Biochemist: The target is a nucleotidyltransferase domain-containing protein from Flavobacterium: MKNFEIYTKWISDNINSENFLLAFVFGSVVRNVENPNDCDLLLVTKLQTNSDLWKLMRMENEVLKQKFYTNFELELSIQLLSEEEFSEDLSFIKLTLKSPKILLINKLNIK

The starting nanobody, numbered sequentially, is: DVQLVESGGGLVQPGGSLRLSCAASESTVSKYWNAWYRQGPGEQRELVAVIGRYGFLYYADSVKGRFTISRDNAKNMVYLLMSNLRPEDTAVYYCNRPGGTPWGQGTQVTVSS

Modelled complex:
Amino acid sequence: MKNFEIYTKWISDNINSENFLLAFVFGSVVRNVENPNDCDLLLVTKLQTNSDLWKLMRMENEVLKQKFYTNFELELSIQLLSEEEFSEDLSFIKLTLKSPKILLINKLNIK
Amino acid sequence: DVQLVESGGGLVQPGGSLRLSCAASESTVSKYWNAWYRQGPGEQRELVAVIGRYGFLYYADSVKGRFTISRDNAKNMVYLLMSNLRPEDTAVYYCNRPGGTPWGQGTQVTVSS
């Protein structure tokens, strides 16, 4: 088995649960694919899209991606959604929610 | 549970300076966002400044260029240096972690000639 649990534990230790309503890892890393291209992370925040604090969070996410790459030589691909965007009936969100995933933060009680 | 205690308020003349302090009860200042808010008489509490986990900064337009948020991780302290103070800066100032901590009593800043 690929040791994808190293990635998810590192992410859990390096994100702040106070900032997010939902955080999960999905994609090829969760499906245990040999030599995944990246690690996919979805984050949902209470912050409004394009607010000044959203932009600050986006800058912090770039640092997180850099640290992840330094540790694993694997790209961390982050999708950052507001609560409003997450509640929209978008096909990407619906398909992602149906996919295998590892929940790191789940204040929204999804399955 | 972290407790945040504000201090350093007082009466100051317009154009003066003041440094507010926020003491954290735990060694966690560098782990979280830290923010200053203020509330003037009869007004809603408004966000003044934020320092993020990696040192990225936010300032409200009304204080940009005059106020500086900073922290000292070794002392578990967050500061707000206020310069060129104006009467409209008169308020109770609160430190907080967005999304996490109860509001303290705050510290009063009064700018008056």
């Amino acid at each position: 088995m690929k040791n994808f649990e190293i990635y998810t534990k590192w992410i859990s230790d390096n994100i702040n649960s106070e900032n997010f309503l939902l955080a999960f890892v999905f994609g090829s890393v969760v499906r245990n694919v040999e030599n995944p291209n990246d690690c996919d992370l979805l984050l949902v925040t209470k912050l409004q899209t394009n607010s000044d604090l959203w932009k600050l969070m986006r800058m912090e996410n770039e640092v997180l991606k850099q640290k992840f790459y330094t540790n694993f030589e694997l790209e961390l691909s982050i999708q950052l959604l507001s609560e409003e965007e997450f509640s929209e009936d978008l096909s990407f969100i619906k398909l992602t929610l149906k996919s295998p995933k590892i929940l790191l933060i789940n204040k929204l009680n999804i399955k | 549970d972290v407790q945040l205690v504000e201090s350093g308020g007082g009466l100051v003349q317009p154009g003066g300076s003041l440094r507010l302090s926020c003491a954290a009860s735990e060694s966690t200042v560098s782990k979280y966002w830290n923010a200053w808010y203020r509330q003037g008489p009869g007004e809603q509490r408004e966000l003044v400044a934020v320092i993020g986990r990696y040192g990225f900064l936010y300032y409200a337009d009304s204080v940009k260029g005059r106020f500086t948020i900073s922290r000292d991780n070794a002392k578990n302290m967050v500061y707000l240096l206020m310069s060129n103070l104006r009467p409209e800066d008169t308020a109770v100032y609160y430190c907080n972690r967005p999304g996490g901590t109860p509001w303290g009593q705050g510290t009063q800043v009064t700018v008056s000639s």

Structural biologist: All the structures and binding effects we discuss are computed predictions, not laboratory measurements.

Biochemist: How does binding shift, if at all, with Y58A?

Structural biologist: It shifts downward in the prediction. Tyr58, in the binder's CDR2 loop, rests against target Asp52 and Leu53. Alanine only grazes the target, so the ring probably supplies useful packing. Tyrosine stays.

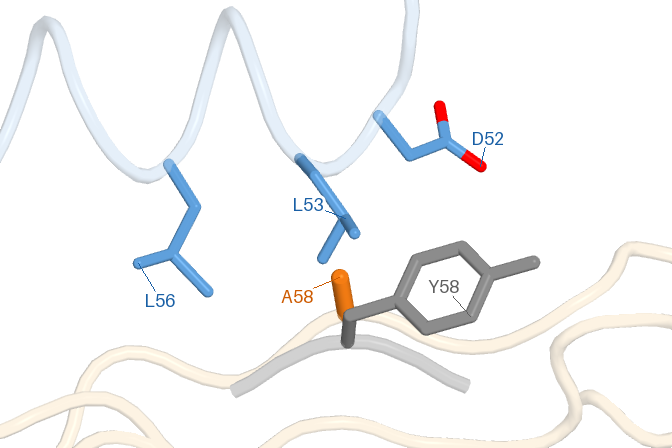
Y58A beside target Asp52, Leu53 and Leu56, with the old side chain gray, the new one orange and target residues blue. Only one of the repeated predictions is pictured each time, with dashes for its possible hydrogen bonds; the discussion ignores those that don't recur across predictions.

Biochemist: How would binding shift with W33H+Y58K?

Structural biologist: It is predicted to weaken greatly. Trp33 in CDR1 lies against target Leu47, Leu53, Leu56 and Met57 and hydrogen-bonds to Glu60. The variant cannot be placed reliably, perhaps because both new residues suit that greasy surface poorly.

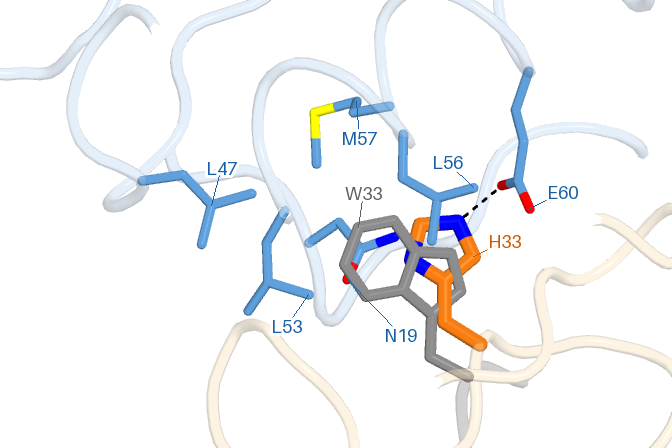
W33H among target Leu47, Leu53, Leu56, Met57 and Glu60.

Biochemist: Would you call Y32N+P98N a stronger or weaker binder?

Structural biologist: Stronger, as modelled. In CDR1, Asn32 trades tyrosine's packing against target Asn16 and Glu18 for a hydrogen bond to Asn16. In CDR3, where proline only brushes Glu18, Asn98 bonds to target Asn19. Amides seem to suit this polar patch, though either could be responsible. Both carry forward.

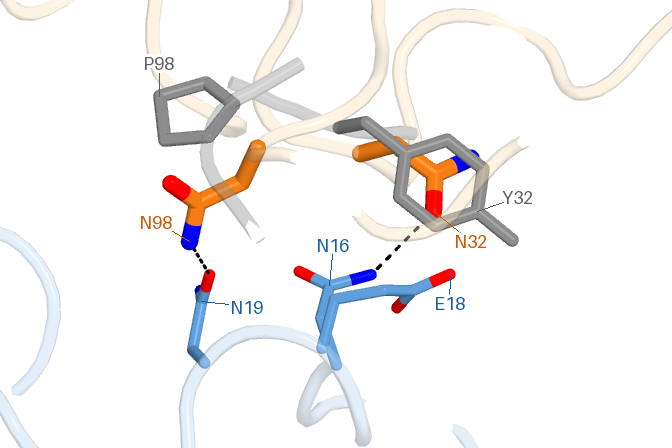
Y32N+P98N near target Asn16, Glu18 and Asn19.

Biochemist: Would the predicted binding of R53N+R97S+G100L be weaker than that of the best design so far, or stronger?

Structural biologist: Far weaker, the modelling suggests. Binder Arg53 hydrogen-bonds to the backbone of target Asp13 and Asn14, while CDR3's Arg97 and Gly100 just skim Glu18. Losing Arg53's reach may matter, but no dependable arrangement emerges to show it.

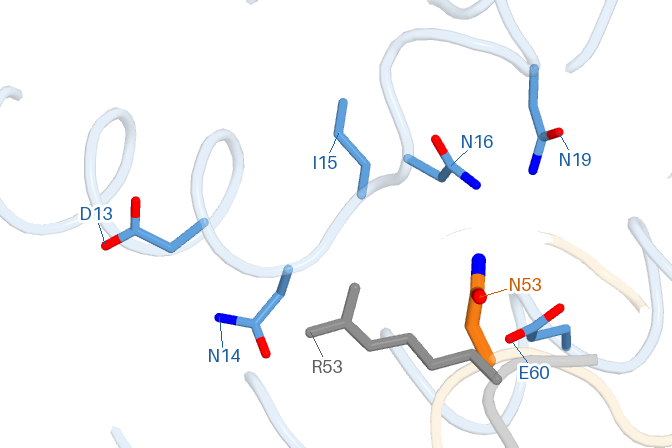
R53N with target Asp13, Asn14 and Glu60.

Biochemist: Is W33N+F56Y+L57F a stronger binder?

Structural biologist: No, it's predicted to be much weaker, and its placement is uncertain. Binder Phe56 covers target Leu56, Met59, Glu60 and Val63, whereas binder Leu57 hardly participates. I suspect the loss of Trp33's broad face, though the replacements aren't separated.

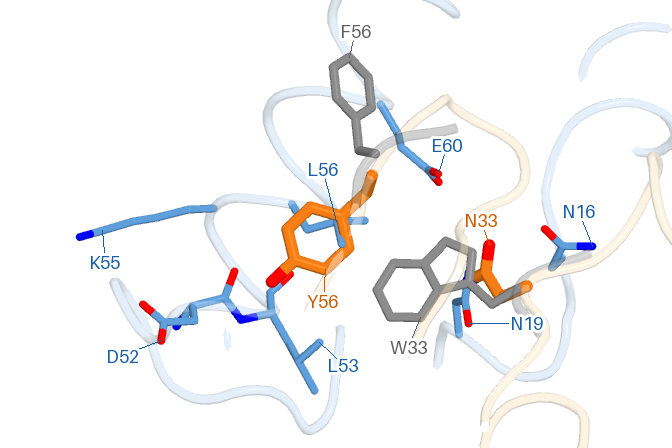
F56Y and W33N, laid onto the earlier design's pose, near target Leu53, Leu56 and Glu60.

Biochemist: Can you tell me how binding shifts with Y54F+G99Y?

Structural biologist: Sharply downward, by prediction. In CDR2, Phe54 keeps target Glu60 and Val63 but loses Lys67. In CDR3, Tyr99 newly reaches target Lys46 and Leu47. Meanwhile binder Asn98 switches its bond from Asn19 to Glu18, and Trp33 and Arg53 lose some packing, so the added contacts may come at their expense.

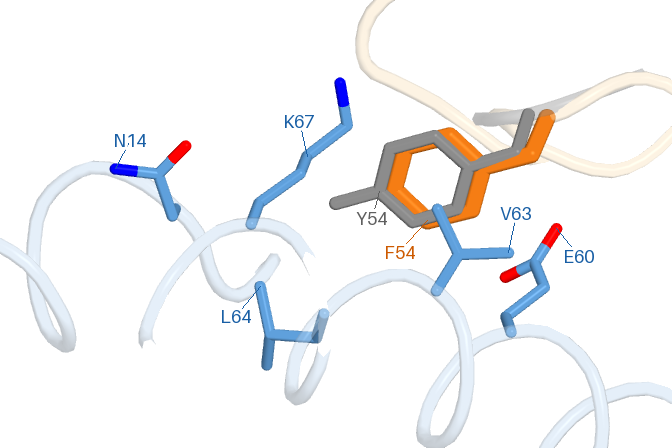
Y54F near target Glu60, Val63 and Lys67.

Biochemist: And if the binder took on Y54F alone?

Structural biologist: Binding would be expected to weaken, though less severely, suggesting that Tyr99 adds harm in the pair. Phenylalanine retains the packing against target Glu60, Val63 and Lys67 and the backbone bond to Glu60, so the contacts don't explain the decline.

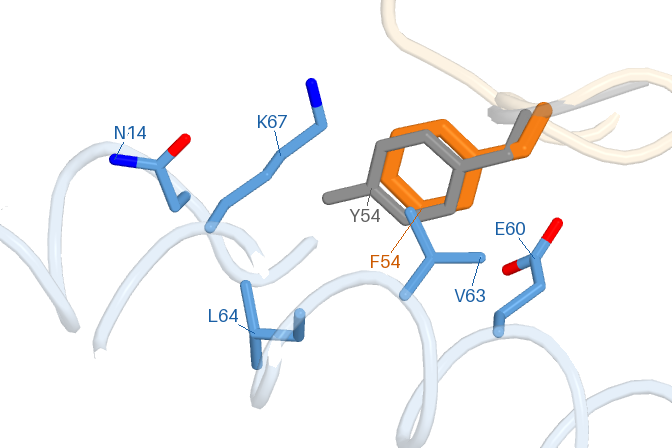
Y54F beside target Asn14, Glu60, Val63, Leu64 and Lys67.

Biochemist: If K31I+G52Y+L57D were made, would the result be stronger or weaker?

Structural biologist: Much weaker in the prediction, with no trustworthy binding geometry. Beforehand, binder Lys31 bonds through its backbone to target Asn16, while Gly52 and Leu57 lightly touch target Glu60 and Leu56, respectively. Tyrosine might crowd that helix, and aspartate may dislike its acidic surroundings.

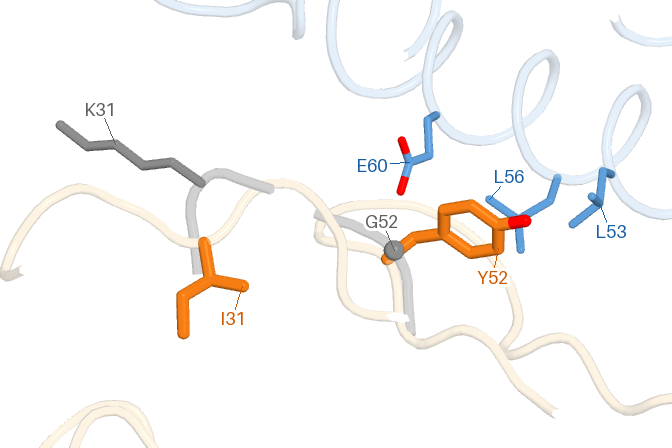
G52Y and K31I, laid onto the earlier design's pose, with target Leu53, Leu56 and Glu60.

Biochemist: Would Y54F+N98F+G100A be weaker or stronger than the best design so far?

Structural biologist: Stronger, going by the prediction. Binder Phe98 gives up the bond to target Asn19 and settles against Leu47 and Leu53, while binder Arg53 gains a bond to Asn14. Phe54 keeps tyrosine's contacts, and Ala100 remains marginal. Since Y54F alone hurts, the new hydrophobic packing is a plausible but unisolated cause. All three carry forward.

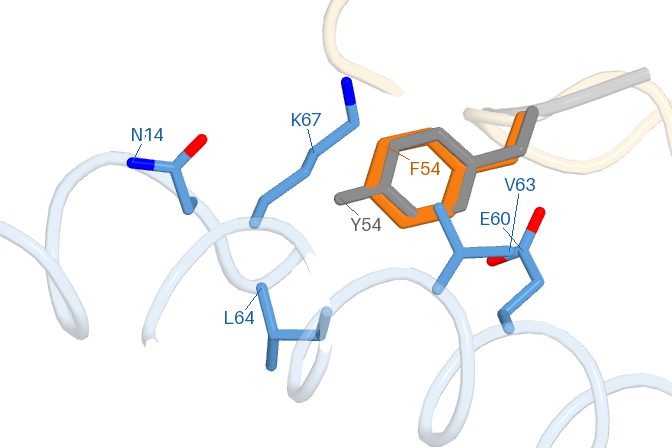
Y54F with target Glu60, Val63, Leu64 and Lys67.

Biochemist: Is the F54L variant a stronger binder?

Structural biologist: No, it's expected to be far weaker. Leucine keeps target Glu60 and Val63 but misses Lys67, and binder Arg53 loses its new bond to Asn14. An aromatic ring apparently spans this stretch of helix better.

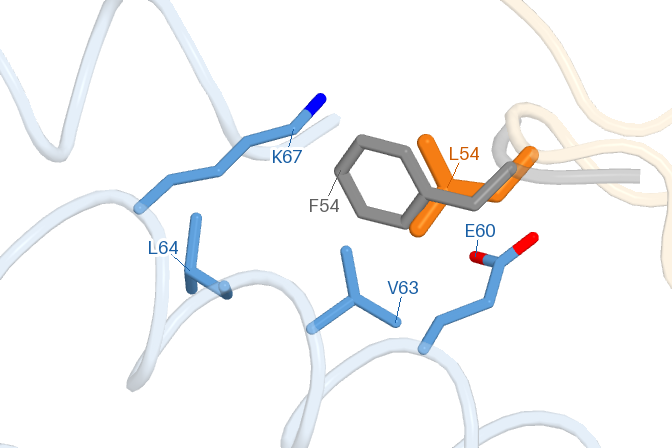
F54L against target Glu60, Val63, Leu64 and Lys67.

Biochemist: How does binding shift, if at all, with F56V+L57P+Y58L?

Structural biologist: Steeply downward, as computed. Binder Val56 falls short of target Val63, although Leu58 keeps tyrosine's partners and Pro57 stays peripheral. Target Glu60 gains bonds to the CDR2 backbone but loses the one from Trp33. Smaller side chains and proline may together reseat the loop.

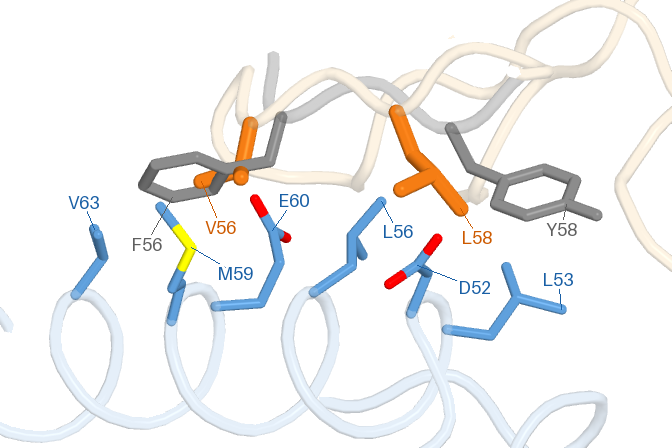
F56V and Y58L along target Asp52, Leu53, Leu56, Met59, Glu60 and Val63.

Biochemist: What would G55Y+F56I do to binding?

Structural biologist: Predicted binding would weaken greatly. Binder Gly55 grazes target Glu60, but Tyr55 finds no steady partner. Ile56 loses target Leu56 and Val63, and binder Arg53 and Phe54 each drop a hydrogen bond. Greasiness alone seems insufficient at position 56, though Tyr55 may share the blame.

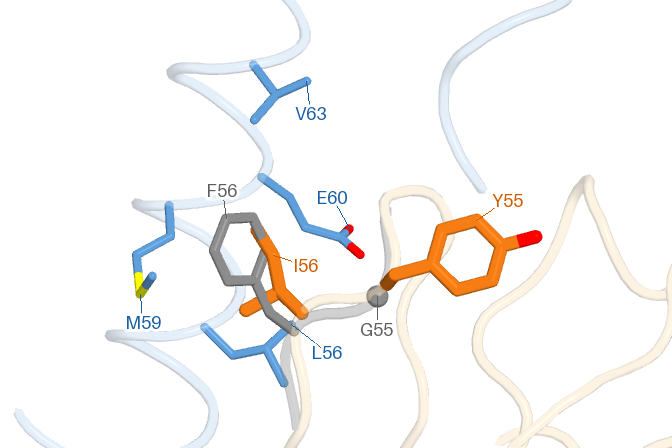
F56I and G55Y near target Leu56, Met59, Glu60 and Val63.

Biochemist: Would you call W33Y stronger or weaker?

Structural biologist: Weaker, as modelled. Tyrosine still meets target Leu56 and Glu60, but loses Asn19, Leu47, Met57 and the hydrogen bond to Glu60. New backbone bonds elsewhere apparently cannot make up for tryptophan's larger ring system.

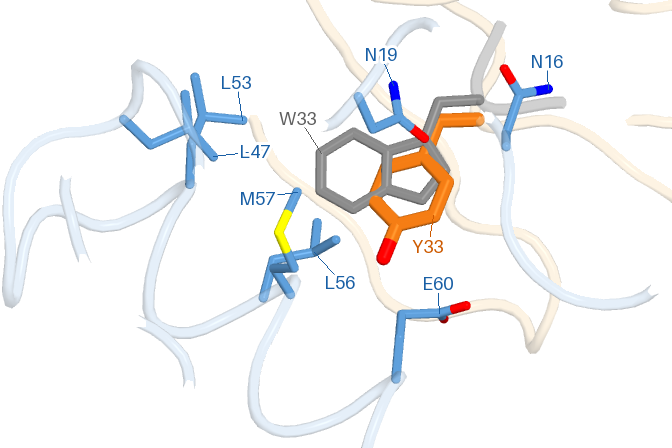
W33Y among target Asn19, Leu47, Leu56, Met57 and Glu60.

Biochemist: Would the predicted binding of R53L+F54H be weaker or stronger than that of the best design so far?

Structural biologist: It is expected to be weaker. Histidine preserves phenylalanine's contacts, but leucine cannot supply arginine's hydrogen bonds to target Asp13 and Asn14, which may be the main cost. Binder Trp33 also loses target Leu47 and its bond to Glu60.

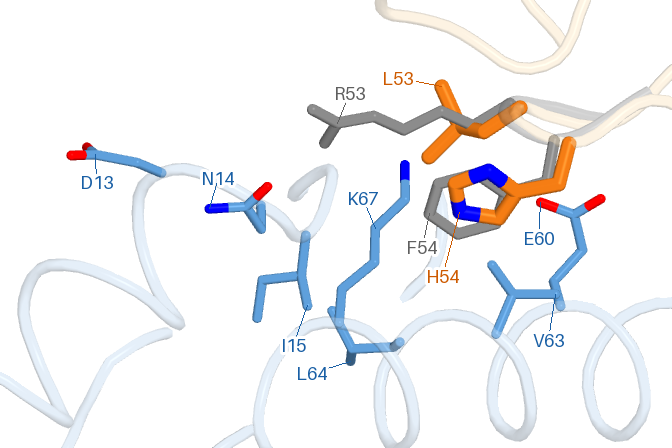
F54H and R53L beside target Asp13, Asn14, Glu60, Val63 and Lys67.

Biochemist: Is K31T+G52D+Y58F a stronger binder?

Structural biologist: No, its predicted binding is much weaker. Binder Thr31 and Phe58 keep their predecessors' contacts, but the new aspartate puts a negative charge beside target Glu60. The backbones of binder Arg53 and Phe54 both lose their bonds to that glutamate, which suggests repulsion.

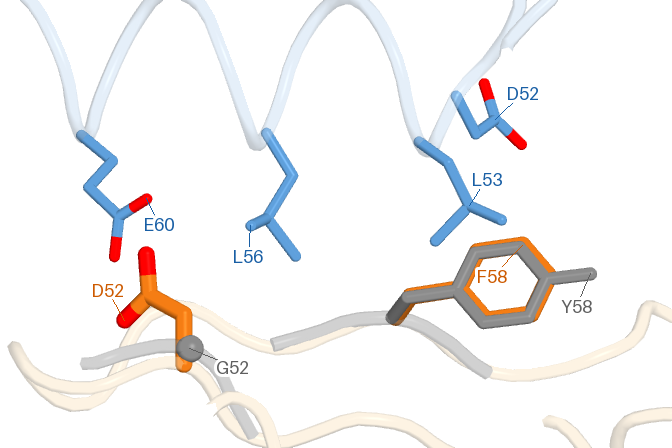
Y58F and G52D near target Asp52, Leu53, Leu56 and Glu60.

Biochemist: Can you tell me how binding shifts with F56L+Y58H+G99A?

Structural biologist: Far downward, in the prediction. The leucine misses target Val63, the histidine misses target Leu53, and Ala99 has no lasting contact. Binder Arg53 and Phe54 each lose a hydrogen bond too. Thinner hydrophobic coverage of the helix is a likely reason.

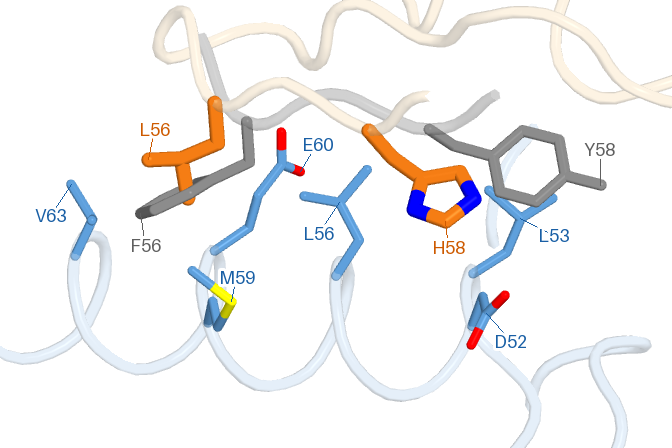
F56L and Y58H with target Asp52, Leu53, Met59 and Val63.

Biochemist: How would binding shift if the binder took on G52A?

Structural biologist: It is predicted to strengthen. Glycine scarcely reaches target Leu56 and Glu60, whereas alanine nestles against both, its methyl presumably filling a small gap. The gain comes despite binder Trp33 losing target Leu47 and its Glu60 bond, and binder Val50 losing target Leu53. Ala52 carries forward.

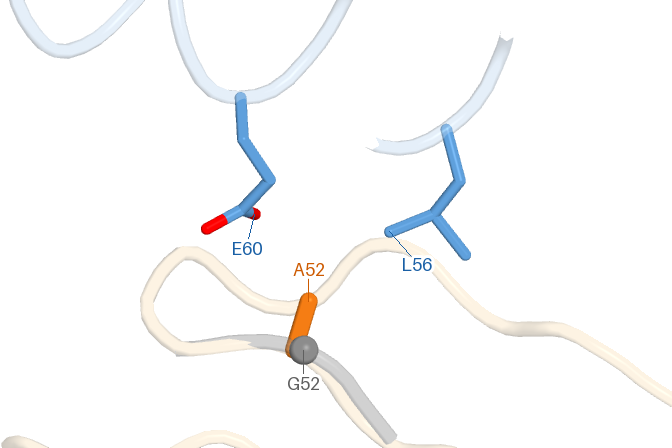
G52A beside target Leu56 and Glu60.

Biochemist: If K31R+G99F were made, would the binder be stronger or weaker?

Structural biologist: Neither; predicted binding is comparable. Binder Arg31 keeps the backbone bond to target Asn16. Phe99 adds packing against target Glu18, Asn19, Lys46 and Leu47, but Ala52 loses target Leu56, possibly offsetting it. Neither replacement is kept.

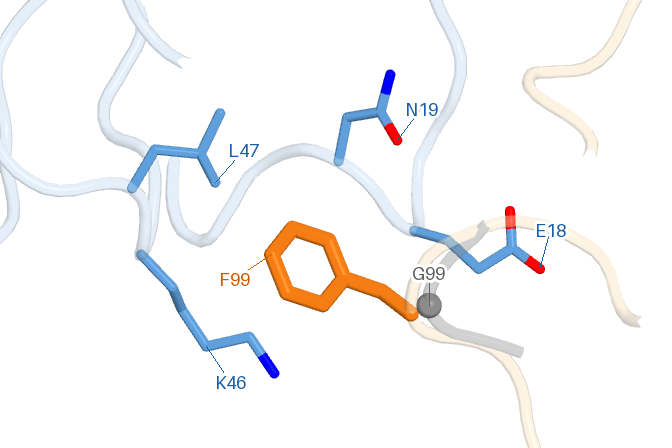
G99F near target Glu18, Asn19, Lys46 and Leu47.

Biochemist: Which design is best overall?

Structural biologist: The one carrying Y32N+G52A+Y54F+P98F+G100A, predicted to bind far better than the start, with a confidently modelled interface: DVQLVESGGGLVQPGGSLRLSCAASESTVSKNWNAWYRQGPGEQRELVAVIARFGFLYYADSVKGRFTISRDNAKNMVYLLMSNLRPEDTAVYYCNRFGATPWGQGTQVTVSS

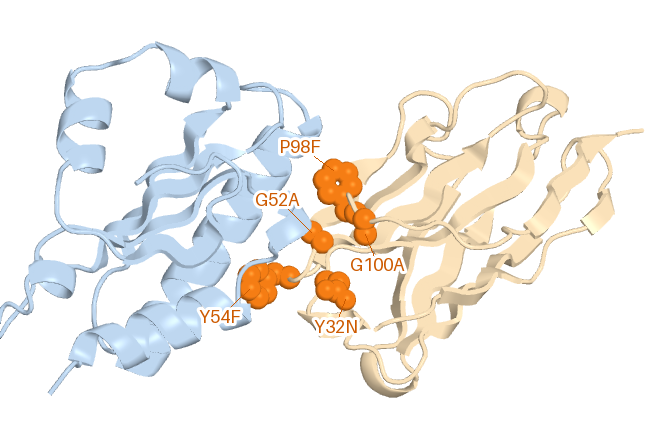
The whole final complex, target pale blue and binder pale orange, with side chains that differ from the start as orange spheres.

Biochemist: What does this target want from a binder?

Structural biologist: The predictions favor aromatic coverage of the target helix running from Asp52 to Lys67, supplied by binder Trp33, Phe54, Phe56, Tyr58 and Phe98. Single replacements support the large rings at 33, 54 and 58; the evidence for 56 and 98 comes from combinations. At binder position 52, they favor small, uncharged alanine.

They also favor polar anchors. Target Glu60 accepts hydrogen bonds from the binder backbone at 53 and 54, binder Arg53 reaches target Asp13 and Asn14, and binder Asn32 and the Lys31 backbone engage Asn16. Binder Arg97 forms a salt bridge with target Glu18 in the final model.

They argue against shrinking the aromatic side chains and, judging from combined replacements, against removing Arg53 or putting bulk or negative charge at binder position 52. Variants with a ring at 99 touch more target residues there without any predicted gain, so extra contact seems worth little when it unsettles the existing fit.